Interviewer: The target is a PqqD family protein from an uncultured Acetatifactor species, possibly just one domain of it, and the binder is a nanobody.

Target: MTYKKNNCMEATMLDEETLMLTDSEKETTFILNSMMLFIWNHCDEESFCKEPVEFIRKQFDTDDIEDAEIKNDVQDALTQLLDNEIILRMSNNI

Starting nanobody: QVQLVESGGGSAQPGGSLRLSCAVSGSIPNLYALGWFRQAPGKQRELVARIYAATGETNYADSVKGRFTISRDNGWNTVYLQSNSLKPEDSAVYYCNVEAYTAGGGIQIHYWGQGTQVTVSS

Predicted starting complex, target first:
Amino acid sequence: MTYKKNNCMEATMLDEETLMLTDSEKETTFILNSMMLFIWNHCDEESFCKEPVEFIRKQFDTDDIEDAEIKNDVQDALTQLLDNEIILRMSNNI
Amino acid sequence: QVQLVESGGGSAQPGGSLRLSCAVSGSIPNLYALGWFRQAPGKQRELVARIYAATGETNYADSVKGRFTISRDNGWNTVYLQSNSLKPEDSAVYYCNVEAYTAGGGIQIHYWGQGTQVTVSS
């Protein structure tokens, strides 16, 4: 249950917290916010994919957010990245 | 599949006018804005004009204010750029642009057309 970065994307950091991805045909540009960038960077790490809450709390100010909400937000983020083919599934070719 | 097809480019004399059109098709999640960008040789692509989908408000580059007008059809099918009082510095490839966000809002998506050349003689 891990993912990989789509190698057809050209990556450019716009600032310390914002990533621009352009497909190889240059027909679509994606701009990822800080949360999406973090998930994109860690999507191939089994420890993150299994237990994302701890990683998110270390990186972001989430004191007012419950674990269940963080898990839901990470799942929504992964779905957005998958739906746009910014990341690809590695472990579920069944 | 989102598709953007520009038309209406061409040559003009200084002081002349051109009307650019962009046909927009396909399913666009959370549409944010429709607009026009341009890129002259050796320069970065720059915003020319934008219409925000939620409010209908417009935004223009300072260099085109009072001369260019962005508009769209009611059906979300076409965006226009009426380009008046054209100057040689307006010469560029003009790109139609659709800005959208994913449902969660964490990814901004730009769709681009192929571009249409505008050339204003000096």

Where do they meet?

Designer: The target offers a strand from Glu27 to Leu32, helix residues Met36, Gln80, Leu81 and Asn84, and loop residues Asn33 and Ile86. The nanobody's CDR3 loop pairs with that strand through backbone hydrogen bonds. Numbering is sequential along each chain, not by an antibody scheme. All structures and binding effects here are predictions, and experiments might disagree.

Interviewer: What does I107V do in CDR3?

Designer: Predicted affinity decreases sharply. The binder's Ile107 nestles against the target's Phe30, Met36, Gln80, Leu81 and Ile86, whereas the valine mutant has no reliable placement. Being one carbon shorter, valine probably underfills this largely hydrophobic pocket.

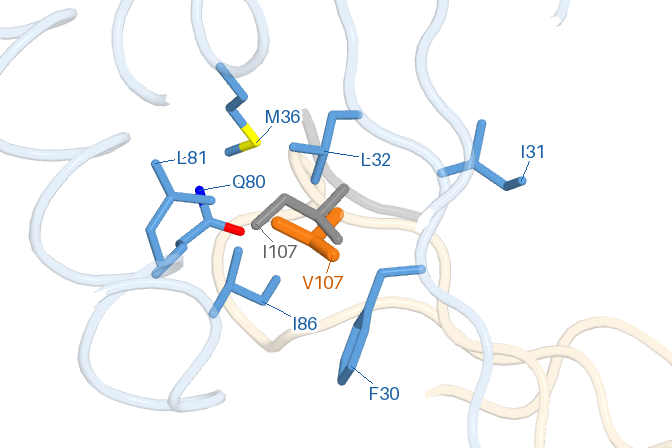
I107V near target Phe30, Met36 and Leu81, with the old side chain gray, the new one orange and target residues blue. Throughout, dashed lines are the polar contacts of just the one model drawn; the text counts only contacts that most of the models share.

Interviewer: And I109M, further along the loop?

Designer: It is expected to be a much weaker binder. Ile109 rests on the target's Phe30, but with methionine no dependable complex emerges. Methionine is also hydrophobic, so isoleucine's branched, strand-favoring shape may matter.

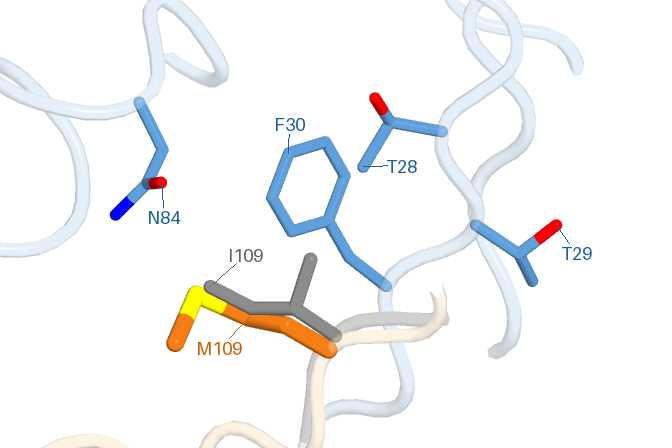
I109M beside target Phe30 and Asn84.

Interviewer: How does H110Y fare?

Designer: Predicted binding is improved, and this mutant becomes the parent sequence, the base for further changes. Like histidine, Tyr110 forms a backbone hydrogen bond with the target's Thr29, but it also lies against the target's Ile31. The larger ring plausibly covers more of that nonpolar side chain.

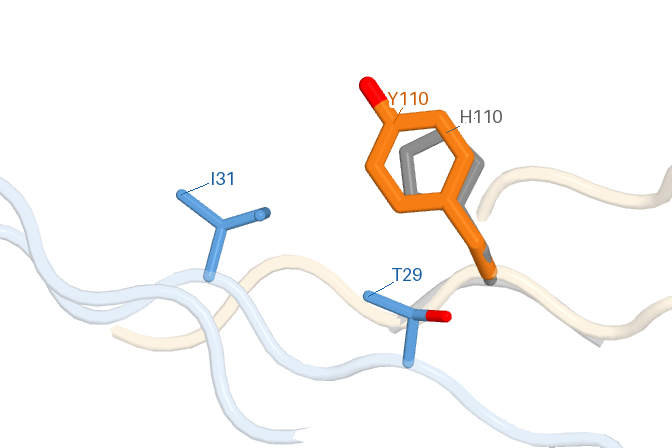
H110Y with target Thr29 and Ile31.

Interviewer: What about Y110E?

Designer: Predicted affinity decreases steeply. Tyrosine touches the target's Thr29 and Ile31, while the glutamate mutant cannot be placed with confidence. A charged carboxylate is probably a poor substitute for a ring beside isoleucine.

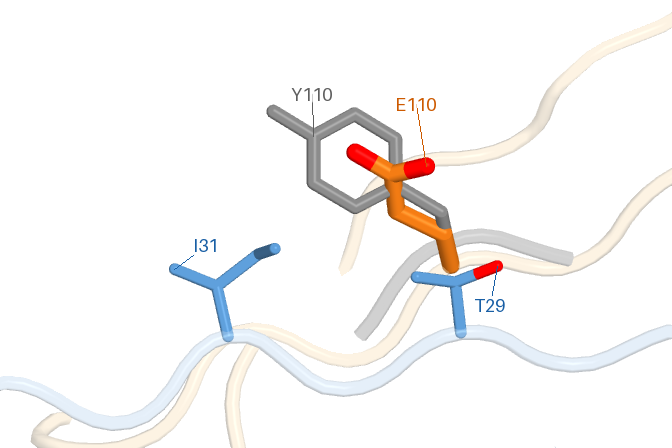
Y110E overlaid on the parent's pose, near target Thr29 and Ile31.

Interviewer: And its neighbor, with Y111N?

Designer: Predicted binding is greatly reduced. The binder's Tyr111 leans on the target's Thr28, and asparagine leaves the binding arrangement uncertain. A small amide likely cannot replace the ring's broad surface.

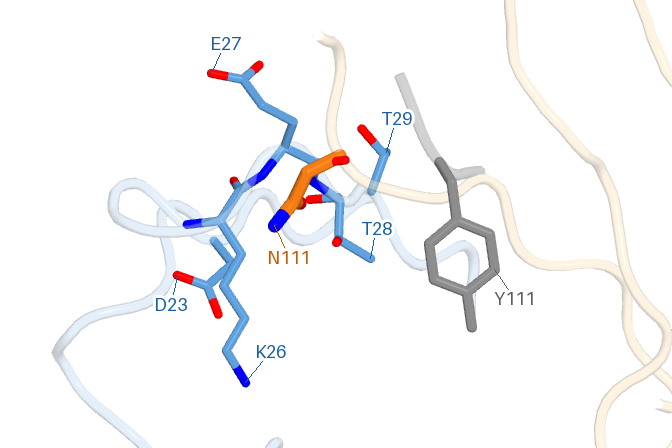
Y111N overlaid on the parent's pose, near target Glu27, Thr28 and Thr29.

Interviewer: What happens with I107N?

Designer: This mutant is expected to be a far weaker binder. No trustworthy complex forms to replace isoleucine's fit among the target's Phe30, Met36 and Leu81. Burying a polar amide there would presumably cost hydrogen bonds to water with little in return.

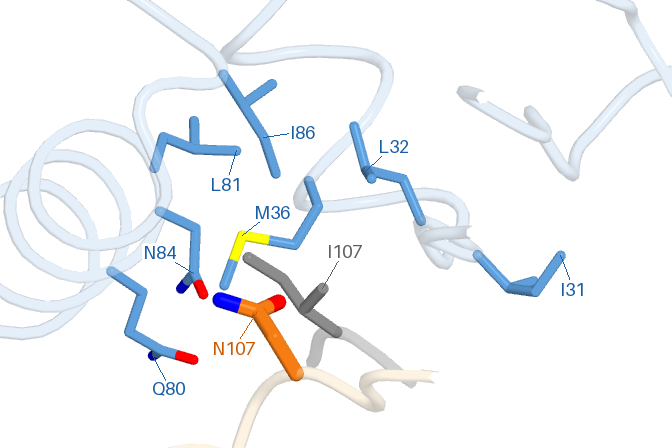
I107N overlaid on the parent's pose, near target Met36, Leu81 and Ile86.

Interviewer: How about I109Y?

Designer: There is a large decrease in predicted affinity. Aromatic rings can stack, yet exchanging the isoleucine on the target's Phe30 for tyrosine gives no convincing docked structure. The ring may be the wrong shape for this spot.

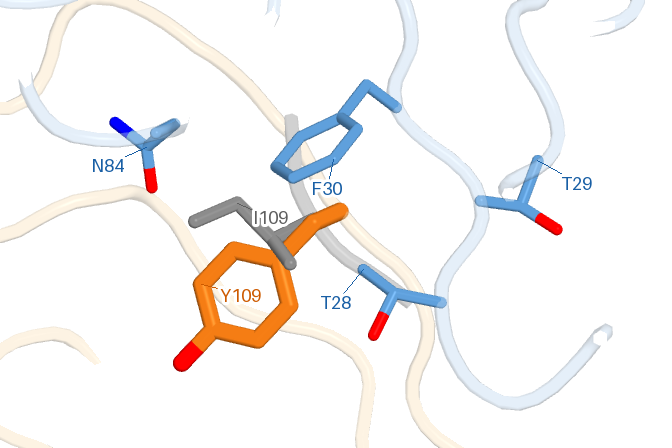
I109Y near target Thr28, Phe30 and Asn84.

Interviewer: And a small residue there, I109A?

Designer: Predicted binding is again heavily reduced, with no settled position on the target. Alanine's methyl group probably cannot cover the target's Phe30 as isoleucine does. Smaller, unbranched and aromatic replacements all lose, suggesting a specific fit.

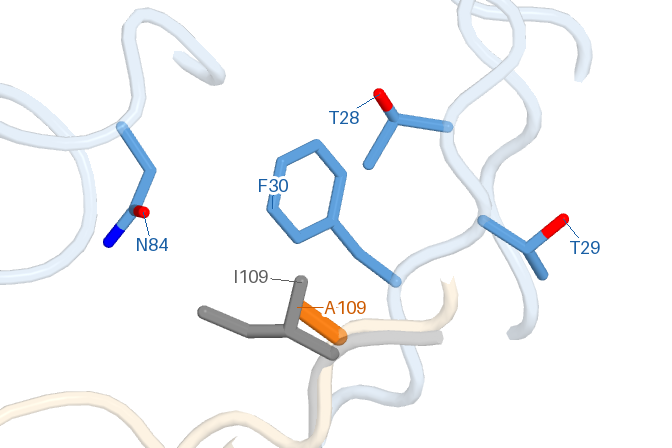
I109A near target Phe30 and Asn84.

Interviewer: What does I107T give?

Designer: A much weaker binder is expected, and its placement is unreliable. Threonine keeps isoleucine's branching but is shorter and brings a hydroxyl toward the target's hydrophobic pocket. Together with valine and asparagine, it suggests the pocket needs both length and nonpolar character.

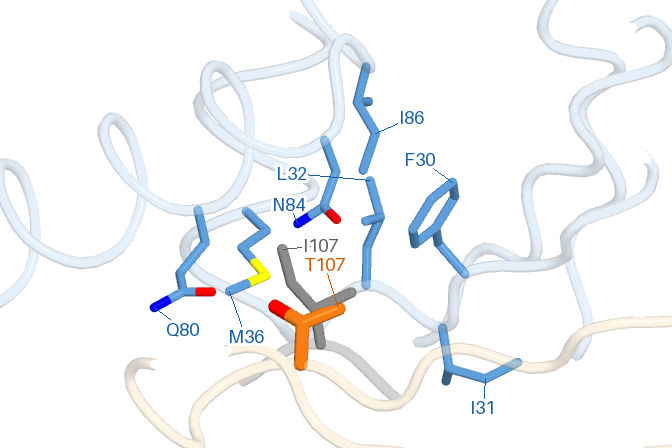
I107T among target Phe30, Met36, Gln80 and Ile86.

Interviewer: What is the effect of Y110N?

Designer: Predicted affinity decreases. The backbone bond to the target's Thr29 survives, but the contact with its Ile31 goes, and the binder's framework residue Trp112 stops packing against the target's Glu27. Backbone pairing alone apparently cannot make up for the ring.

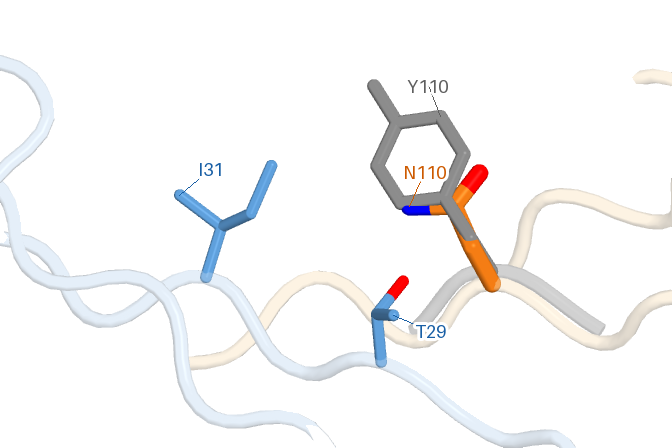
Y110N with target Thr29 and Ile31.

Interviewer: What about P29S, in the nanobody's CDR1?

Designer: Predicted binding is essentially unchanged. Neither proline nor serine makes a lasting contact with the target, which probably explains the tolerance. The parent sequence keeps proline.

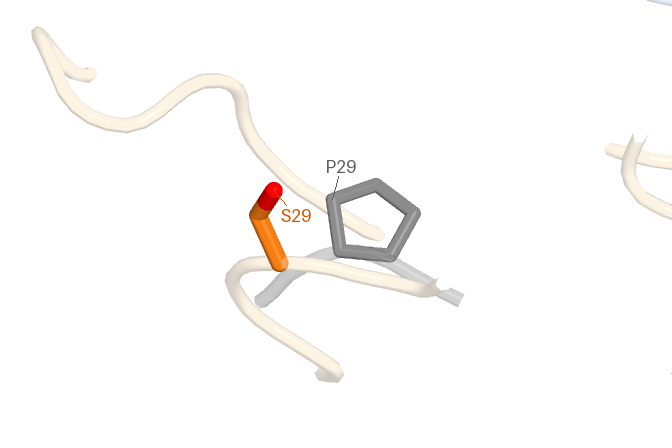
P29S, with no target residue close enough to draw.

Interviewer: And G105H, in CDR3?

Designer: Predicted affinity stays about level, so the change is not kept. Glycine grazes the target's Gln80, while histidine only brushes its Asn33. Elsewhere, the binder's Ala103 gains a backbone hydrogen bond to Gln80 and its Gln114 settles against the target's Glu27, without evident benefit.

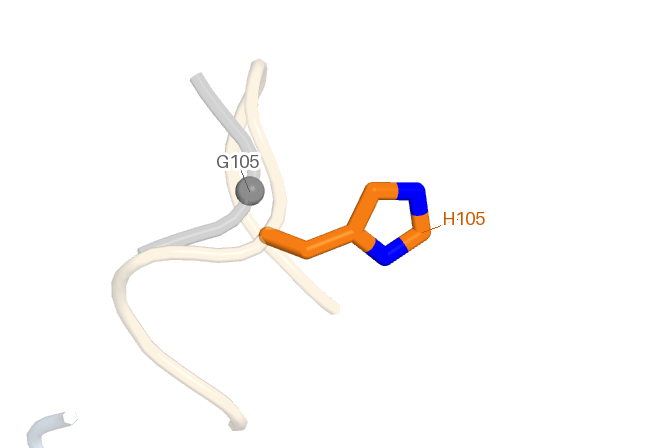
G105H, with no target residue near enough to be shown.

Interviewer: How does G105L compare?

Designer: Predicted binding is drastically reduced. Glycine's slight touch on the target's Gln80 gives way to an unresolved binding mode. Since histidine is tolerated, bulk alone is not the cause, and the contacts leave the difference unexplained.

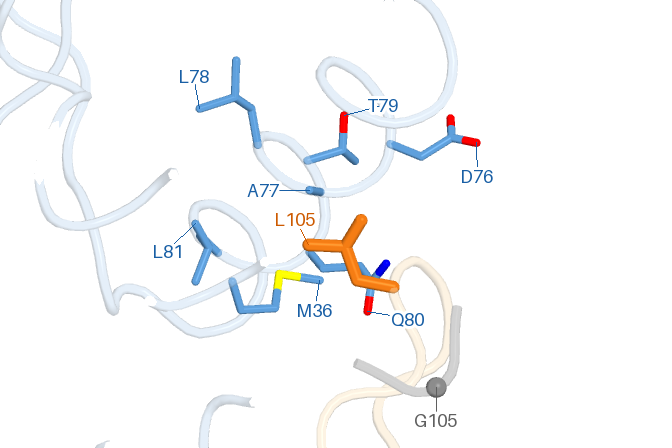
G105L overlaid on the parent's pose, near target Met36, Asp76 and Gln80.

Interviewer: What comes of Y110Q?

Designer: Predicted affinity decreases substantially. Glutamine retains the backbone bond to the target's Thr29 but loses the contact with its Ile31, and a new hydrogen bond from the binder's Gln114 to the target's Glu27 does not compensate. The contacts do not show why it fares worse than asparagine.

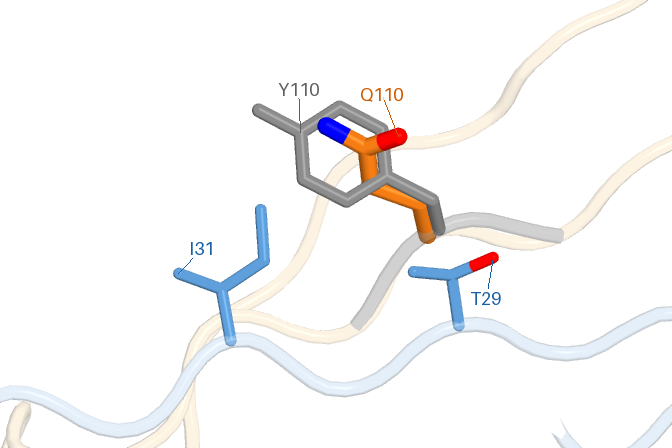
Y110Q beside target Thr29 and Ile31.

Interviewer: And Y111F?

Designer: Predicted binding is about the same. Phenylalanine sits on the target's Thr28 just as tyrosine does. Set beside the asparagine mutant, this suggests that the ring matters and the hydroxyl is dispensable. The parent sequence retains tyrosine.

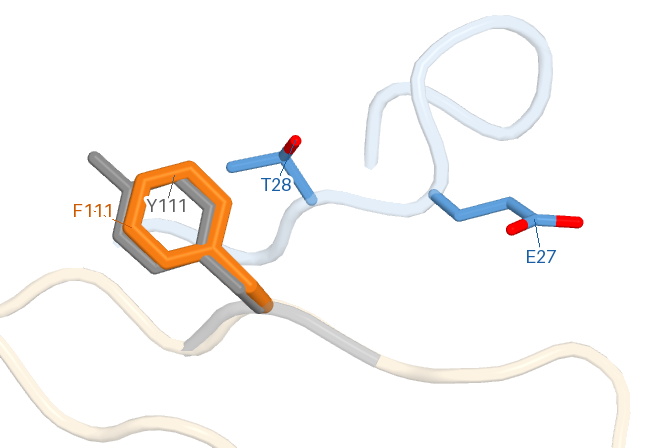
Y111F near target Glu27 and Thr28.

Interviewer: What does A103P do?

Designer: It is expected to be a stronger binder and becomes the parent sequence. Alanine at this CDR3 position has no consistent target contact, whereas proline's backbone accepts a hydrogen bond from the target's Gln80. That bond also appears in G105H without a gain, so proline may additionally help by stiffening the loop.

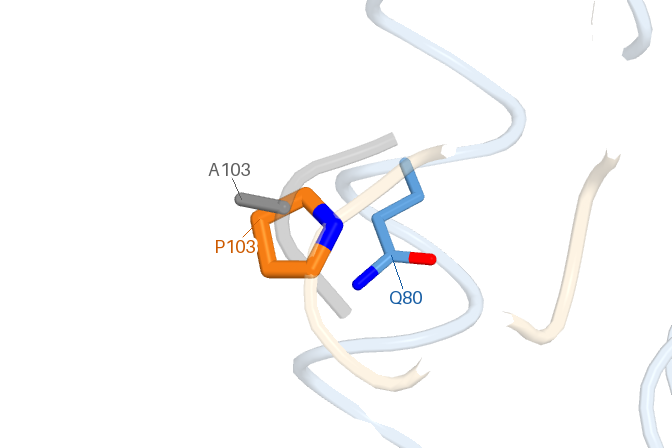
A103P with target Gln80.

Interviewer: Which design comes out best overall?

Designer: The one carrying A103P/H110Y. Its predicted binding is greatly improved over the starting nanobody, though confidence in the modelled interface is only moderate.

Final nanobody: QVQLVESGGGSAQPGGSLRLSCAVSGSIPNLYALGWFRQAPGKQRELVARIYAATGETNYADSVKGRFTISRDNGWNTVYLQSNSLKPEDSAVYYCNVEAYTPGGGIQIYYWGQGTQVTVSS

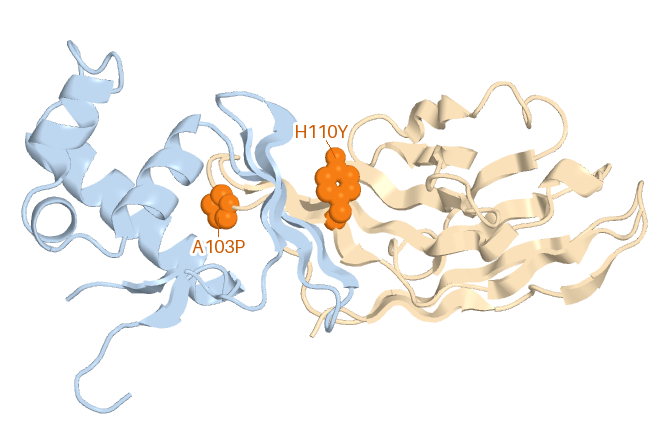
The whole final complex, with the target pale blue, the binder pale orange and the changed side chains, Pro103 and Tyr110, as orange spheres.

Interviewer: So what does this target want from a binder?

Designer: The predictions favor an extended segment paired with its strand. The binder's Gly106, Gln108, Tyr110 and Trp112 make backbone hydrogen bonds to the target's Asn33, Ile31, Thr29 and Glu27, respectively.

On that frame, they favor isoleucine at 107 for the pocket around the target's Phe30, Met36, Leu81 and Ile86, and isoleucine at 109 against Phe30. Tyrosine at 110 covers the target's Ile31, and either tyrosine or phenylalanine at 111 covers its Thr28. The binder's Thr102 and Pro103 hydrogen-bond to the target's Gln80.

The choices to avoid, by these predictions, are shorter or polar side chains at 107, methionine, tyrosine or alanine at 109, amides or glutamate at 110, asparagine at 111 and leucine at 105.